# Shaping a minibinder against FlhC

The starting design is a 63-residue minibinder that lays two helices against the flagellar transcriptional regulator FlhC of Enterobacter cloacae subsp. cloacae.

Target sequence: MCGEKSLLQEIDEVNIAMGLISLGARMQVLESETSLSRRRLLRLYKELRGCPPPKGMLPFSEDWFMSWEQNIHSSMFYNIYLYLKKTEQGRSIEMLMKTYRLYLEQCSTCSDEKPVLGLTRAWTLLRFIDCGIISRKACSVCGGGFIVTTEFIKNPFTCSLCSPPSRALKKSQVSNTGLLGTFAAPEIMTA

Starting binder: HRKPTFAEKFKELASDYVFNIALLIRSDDESGLSPEEKEQAIERSAEELEEVYLEFKEEDEAE

The predicted pose of the binder on its target:
């Protein structure tokens, strides 16, 4: 009954909403992940972003995640999520936000301040994985984990990086010539 | 200012991906891989992606 519990719960809900808004979440996410009223969410959004949230909802379709660049970015996001789940504790929404911040830091392709994977898409991806519509599978060529439609039947599986769009590379197979790595050495995330 | 070529975009994506997967491989205690085997797996992934990049680069230069 005392205000301590109610105040702490309200502070927690507002902090979650502020984090999601700052990361670009649509109202769909805010209303699903917080118990704050729509009126309060709209006011908070306006105060933080200076504009109303985008109207409408993103289409719920797994197909968006399967396009070339979108698949690679979504797979990288989910790889970070899996890493954090092994090393961190917290609620699912807190894990989402932390994962998304790390994804933004890893993405060296920064153009026009629009990341390929938005927060609402990342939130949707995790829901598709939870319900089994999307899964993660190891590529038979590079060994990396990439998201796929669960009913994907291609065998062996080759990922979006090893089998890019046919427009540029459909006439060639990945050569097994062996190359010395020229990519930057991986760094360990300390979070 | 110029739009990157497909090969340039591929190289950036592949480089980001190698950093990304290395984080996960190095932290995977359930794989049974030694630290040395984990580094070899990361190197193999990078080598395979470099081969794909070089094919993209050759096609861009042949145009």
């Amino acid at each position: 009954m005392c205000g301590e519990k109610s105040l702490l719960q309200e502070i927690d809900e507002v902090n979650i909403a502020m984090g999601l808004i700052s990361l670009g979440a649509r109202m769909q996410v805010l209303e699903s992940e917080t118990s704050l009223s729509r009126r309060r969410l709209l006011r908070l959004y306006k105060e933080l972003r200076g504009c109303p949230p985008p109207k409408g909802m993103l289409p719920f379709s797994e197909d968006w995640f399967m396009s070339w660049e979108q698949n690679i970015h979504s797979s990288m996001f989910y790889n970070i999520y899996l890493y954090l789940k092994k090393t961190e504790q917290g609620r699912s929404i807190e894990m989402l936000m932390k994962t998304y911040r790390l994804y933004l830091e890893q993405c060296s392709t920064c153009s026009d301040e629009k990341p390929v994977l938005g927060l609402t898409r990342a939130w949707t991806l995790l829901r598709f994985i939870d319900c089994g519509i999307i899964s993660r599978k190891a590529c038979s060529v590079c060994g990396g984990g990439f998201i796929v439609t669960t009913e994907f039947i291609k065998n062996p599986f080759t990922c979006s990086l090893c089998s890019p769009p046919s427009r540029a590379l459909k006439k060639s197979q990945v050569s097994n010539t062996g190359l010395l790595g020229t990519f930057a050495a991986p760094e360990i995330m300390t979070a | 200012h110029r739009k990157p070529t497909f090969a340039e975009k591929f190289k950036e994506l592949a480089s980001d991906y190698v950093f990304n997967i290395a984080l996960l491989i190095r932290s995977d205690d359930e794989s049974g891989l030694s630290p040395e085997e984990k580094e070899q797996a990361i190197e193999r992934s990078a080598e395979e992606l470099e081969e794909v990049y070089l094919e993209f680069k050759e096609e861009d230069e042949a145009e």

The binder's first helix runs along target residues W68, I72, M76, N79 and Y83, while its second covers V141, C142, L161 and P164. Residue numbers above 63 always belong to the target.

All structures and outcomes here come from evaluating computer-modelled complexes, not from measurement. Each round makes replacements in the incumbent, the best design so far, and is compared with it.

## Round 1: D16Q and N20T

In the first helix, D16 touches target M76 and S108, while N20 hydrogen-bonds to M76, N79 and Q106. What do glutamine and threonine do here?

The variant is expected to be a much stronger binder and becomes the incumbent. Q16 reaches the C107 backbone, and T20 keeps the N79 bond while resting against M76 and I80. Threonine's methyl and hydroxyl plausibly suit this partly nonpolar patch, though either replacement could contribute.

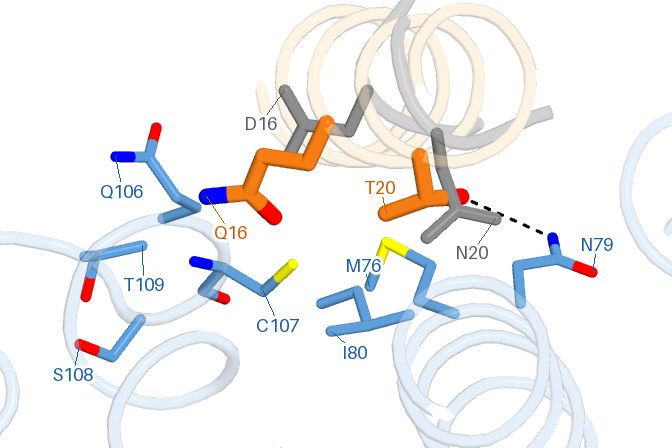
D16Q and N20T near target M76, N79, I80 and C107, with old side chains gray, new ones orange and target residues blue. Here and below, any dashes link polar atoms that lie close in one sampled model; the discussion ignores those that don't recur across predictions.

## Round 2: Q16L, S27A and S45T

Q16 and S45 bond to the target backbone at C107 and C142, and S27 touches Y83. How do less polar replacements fare?

A weaker binder is expected. L16 meets H73 and M76, A27 gains a backbone bond to K86, and T45 moves to L179 and F183. Losing both original bonds may outweigh these additions.

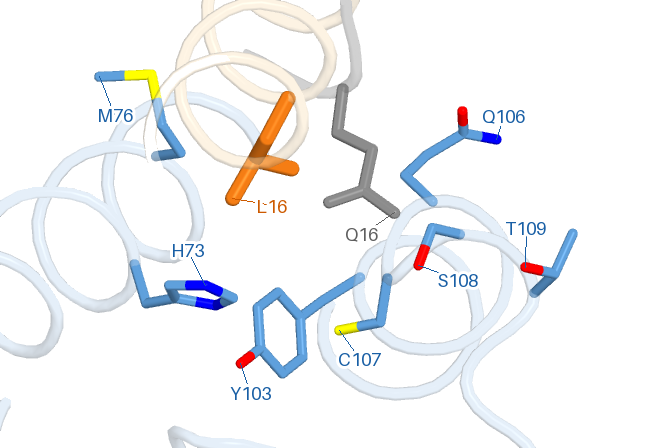
Q16L beside target H73, M76 and C107.

## Round 3: R44L and S45Q

In the second helix, R44 has no stable partner and S45 bonds to target C142. Do leucine and glutamine matter?

Predicted binding is about the same, so the incumbent stays. Q45 preserves the backbone bond and L44 remains unengaged, which may explain the tie.

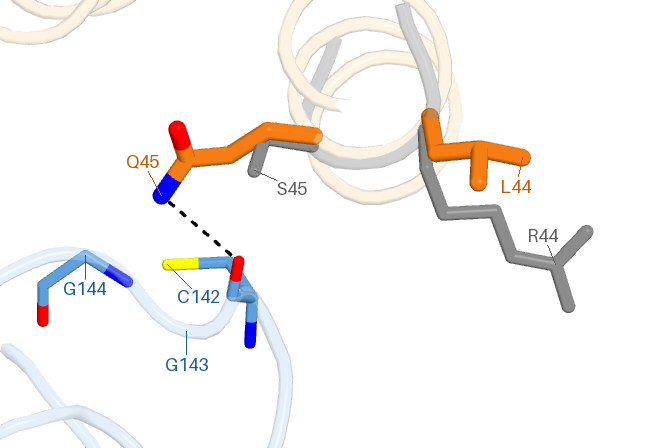
R44L and S45Q near target C142 to G144, with the old binder laid onto the new pose.

## Round 4: F19R and T20A

F19 leans on target Q106, and T20 sits among M76, N79 and I80. What follows from arginine and alanine?

This design is expected to be a far weaker binder. R19 bonds to the Q106 and S108 backbones, but A20 gives up N79 and I80, a possible source of the loss.

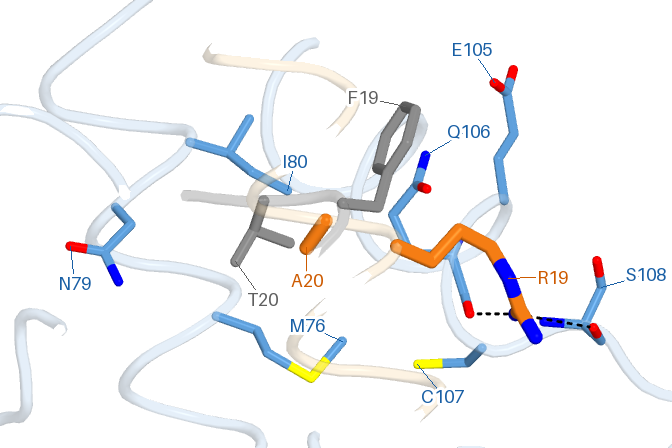
F19R and T20A with target M76, N79, I80 and Q106.

## Round 5: E12Y, I42V and E55Y

E12 touches target T109, I42 has no lasting contact, and E55 forms a salt bridge with R167. What happens with two tyrosines and a valine?

Expected binding falls sharply. Y12 adds hydrogen bonds around Q106 to T109, whereas Y55 only grazes E187. The missing salt bridge may be part of the cost.

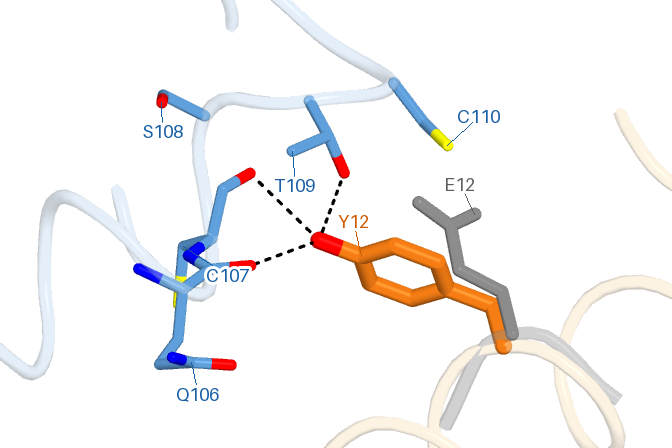
E12Y beside target Q106 to C110.

## Round 6: I42Y, R44Y and F56V

I42 and R44 make no steady contact, while F56 lies against target P164 and R167. How does redistributing bulk along the second helix work out?

The prediction is a much weaker binder. The model cannot place it reliably, so contacts offer no explanation.

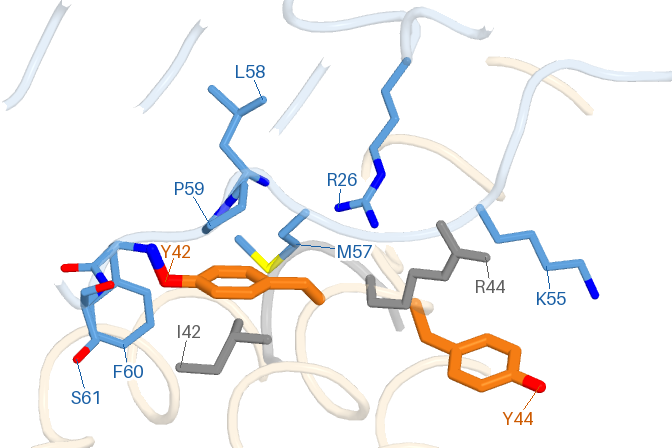
I42Y and R44Y with target R26, K55 and M57 to S61, the old binder laid onto the new pose.

## Round 7: Q40E and E48R

Q40 holds no target residue, and E48 covers V141 and C142. What comes of changing their charges?

The variant is expected to bind more weakly. R48 keeps V141 and reaches L179, T182 and F183, but both it and binder L49 leave C142, perhaps a poor exchange.

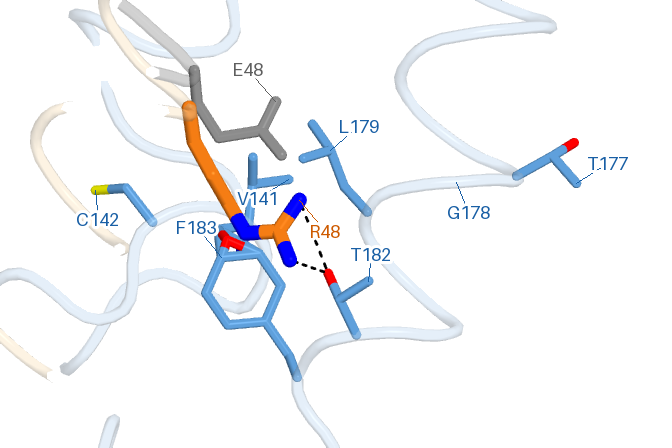
E48R among target V141, C142, L179, T182 and F183.

## Round 8: E12L and Q16A

E12 meets target T109, and Q16 meets M76 and C107. What if both become nonpolar?

Little change in binding is predicted, and the incumbent remains. L12 skims S108 to C110 and A16 retains M76, suggesting that the C107 bond is dispensable.

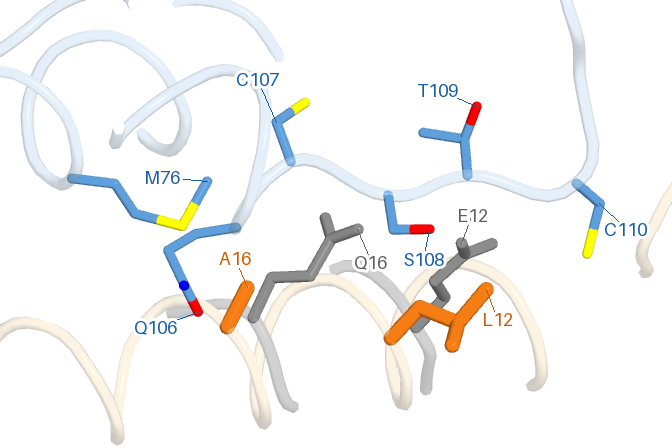
E12L and Q16A near target M76 and Q106 to C110.

## Round 9: T20L and A41S

T20 bonds to target N79 and touches M76 and I80, while A41 lacks a partner. How do leucine and serine compare?

A far weaker binder is expected, with no dependable modelled placement. Leucine is larger and has no hydroxyl for N79, but that explanation is conjecture.

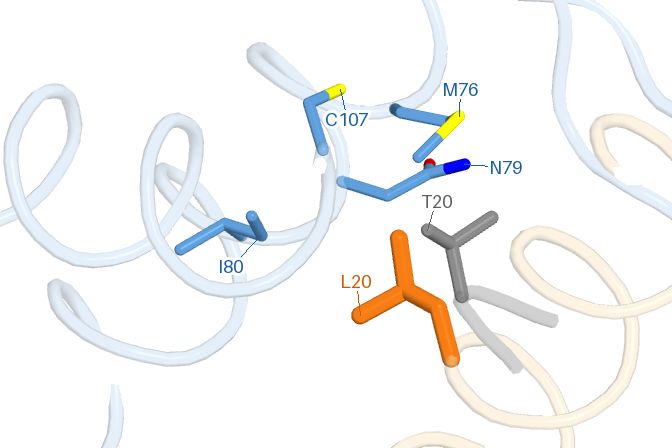
T20L with target M76, N79 and I80.

## Round 10: Q16A, R44K and A46L

Q16 contacts target M76 and C107, while R44 and A46 have no regular partners. What does this combination bring?

Predicted binding is much weaker. A16 keeps M76, K44 brushes V141, L46 stays unengaged, and binder E48 and L49 lose C142. Since Q16A is tolerated in round 8, suspicion falls on the second-helix replacements.

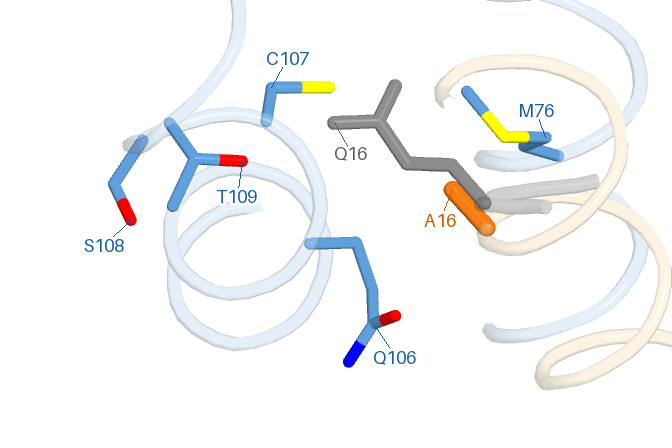
Q16A near target M76 and C107.

## Round 11: L13I and Q16R

L13 nestles against target W68, I72 and H73, and Q16 against M76 and C107. How do isoleucine and arginine fit?

They are expected to give a weaker binder. I13 loses H73, and R16 leaves M76 for Q106, T109 and C110, probably thinning coverage of the target helix.

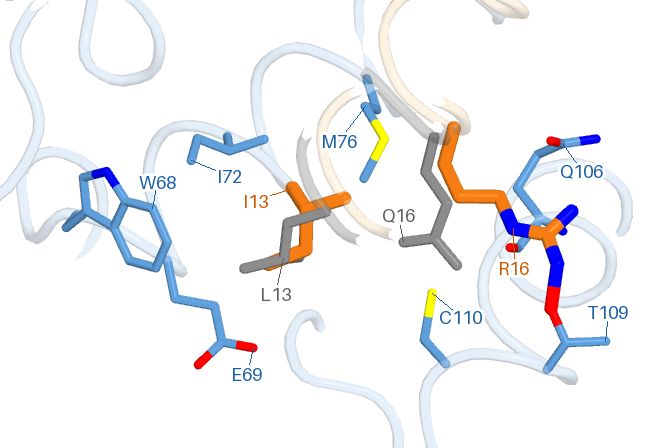
L13I and Q16R with target W68, I72, M76, Q106 and T109.

## Round 12: L23V and R44Q

L23 rests on target Y83, while R44 has no settled contact. What does shortening both do?

The result is expected to be a much weaker binder. Q44 finds the T177 backbone, but V23 loses Y83 and binder T20 loses M76. Valine may be too short to reach the aromatic ring.

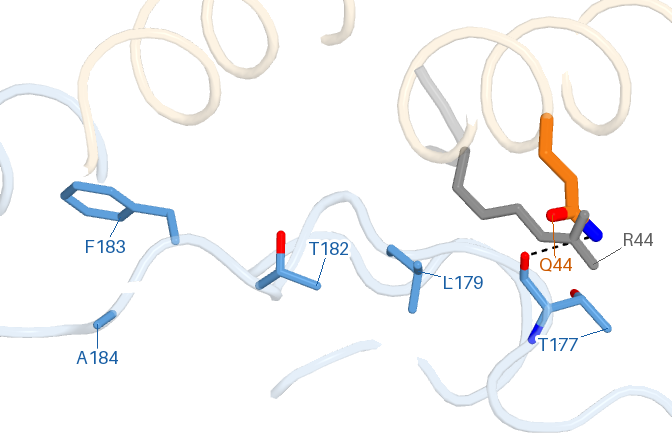
R44Q near target T177, L179 and F183.

## Round 13: L24A and S45I

L24 touches target L82 and Y83, and S45 bonds to the C142 backbone. What if the first shrinks and the second becomes hydrophobic?

A stronger binder is expected, and both replacements carry forward. A24 sits against N79, while I45 spreads over C142, G143 and G144. Glycines leave the backbone accessible, so broader packing may repay the lost bond, although the pair is not separated.

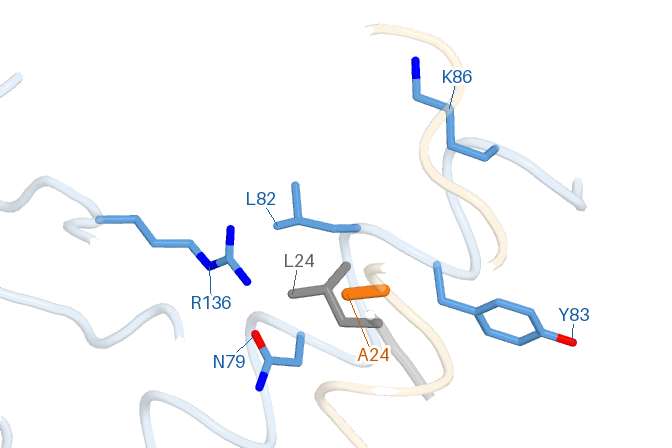
L24A beside target N79, L82 and Y83.

## Round 14: K9Y, F56L and E63Q

K9 forms a salt bridge with target E69, F56 touches P164, and terminal E63 has no stable partner. Where do these replacements lead?

The design is expected to be a slightly stronger binder and takes over as incumbent. Y9 hydrogen-bonds to E69 and lies against W68, L56 keeps P164, and Q63 grazes R167. Extra aromatic packing may supply the small gain.

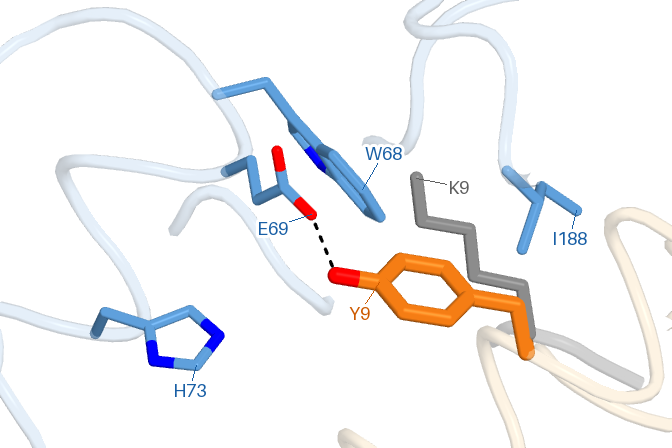
K9Y beside target W68 and E69.

## Round 15: L13F and I45S

L13 contacts target W68, I72 and H73, and I45 covers C142 to G144. How does adding a ring while restoring serine turn out?

A much weaker binder is predicted. F13 adds E69 and L179, while S45 regains its C142 bond but surrenders the packing. That loss, or a pose disturbed by the ring, could be responsible.

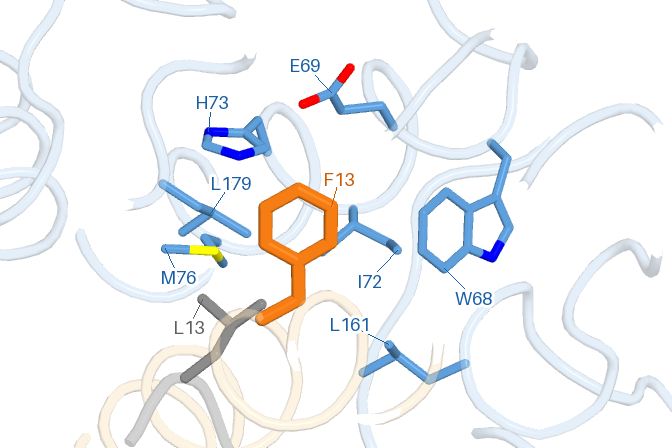
L13F among target W68, E69, I72, H73 and L179.

## Round 16: Y17I and Q63E

Y17 lies against target M76, F146 and L161 and bonds to the G145 backbone, while Q63 only skims R167. What do isoleucine and glutamate change?

The variant is expected to be a weaker binder. I17 gains I72 but loses L161 and G145. That seems the likelier cause, since E63 merely brushes K171 and V174.

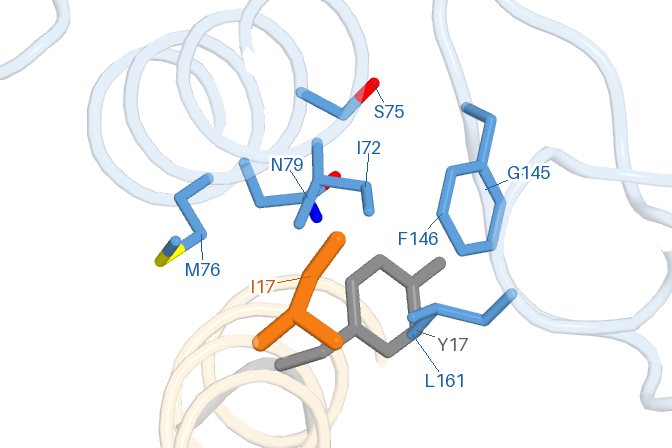
Y17I among target I72, M76, G145, F146 and L161.

## Round 17: Y9K and Q16D

Y9 engages target W68 and E69, and Q16 touches M76 and C107. What happens when both revert to their starting residues?

Expected binding is essentially unchanged, and the incumbent stays. K9 restores the E69 salt bridge, and D16 keeps M76 while bonding to S108. This hints that N20T supplies most of the gain in round 1.

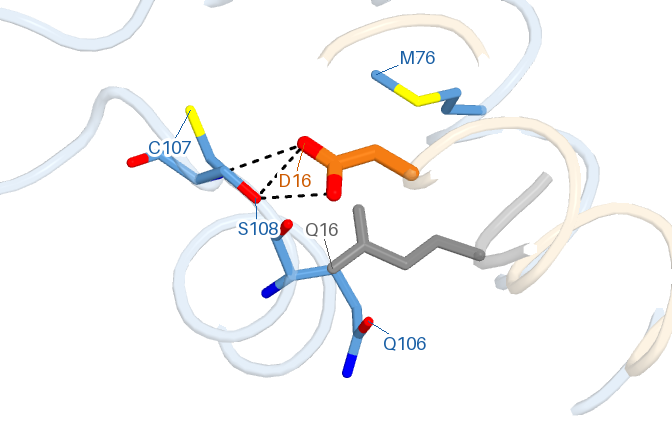
Q16D near target M76, C107 and S108.

## What the predictions favor against FlhC

The best design overall comes from round 14. It carries K9Y, D16Q, N20T, L24A, S45I, F56L and E63Q, and is expected to be a much stronger binder than the start.

Final binder: HRKPTFAEYFKELASQYVFTIALAIRSDDESGLSPEEKEQAIERIAEELEEVYLELKEEDEAQ

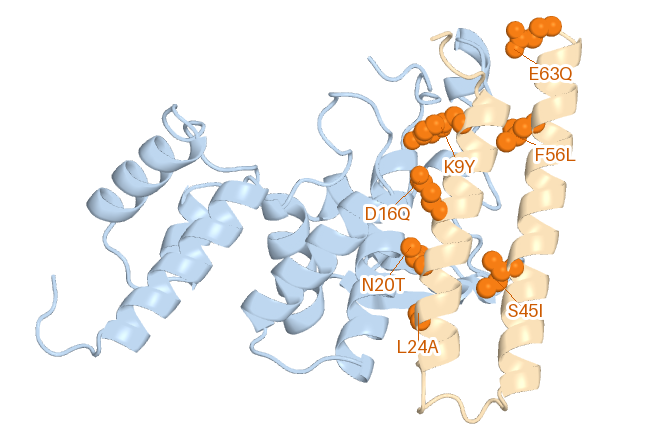
The final complex, with the target pale blue, the binder pale orange and side chains that differ from the start as orange spheres.

Because replacements come in groups, preferences at single positions are inferences. On the binder's first helix, the predictions favor leucine at 13 against target W68, I72 and H73, and tyrosine at 17 to combine packing with a bond to G145. They also favor compact, hydrogen-bonding threonine at 20 for N79 and I80, and leucine's reach at 23 for Y83. Binder positions 9 and 16 are more forgiving, with the tolerated residues keeping target E69 and M76, respectively.

On the second helix, the predictions favor hydrophobic isoleucine at 45 over target C142 to G144, paired with a small residue at first-helix position 24. Nonpolar side chains at 49, 52 and 56 cover target L161 and P164. The predictions discourage alanine or leucine at 20, shortening 17 or 23, and giving up these central contacts for new ones at the margins.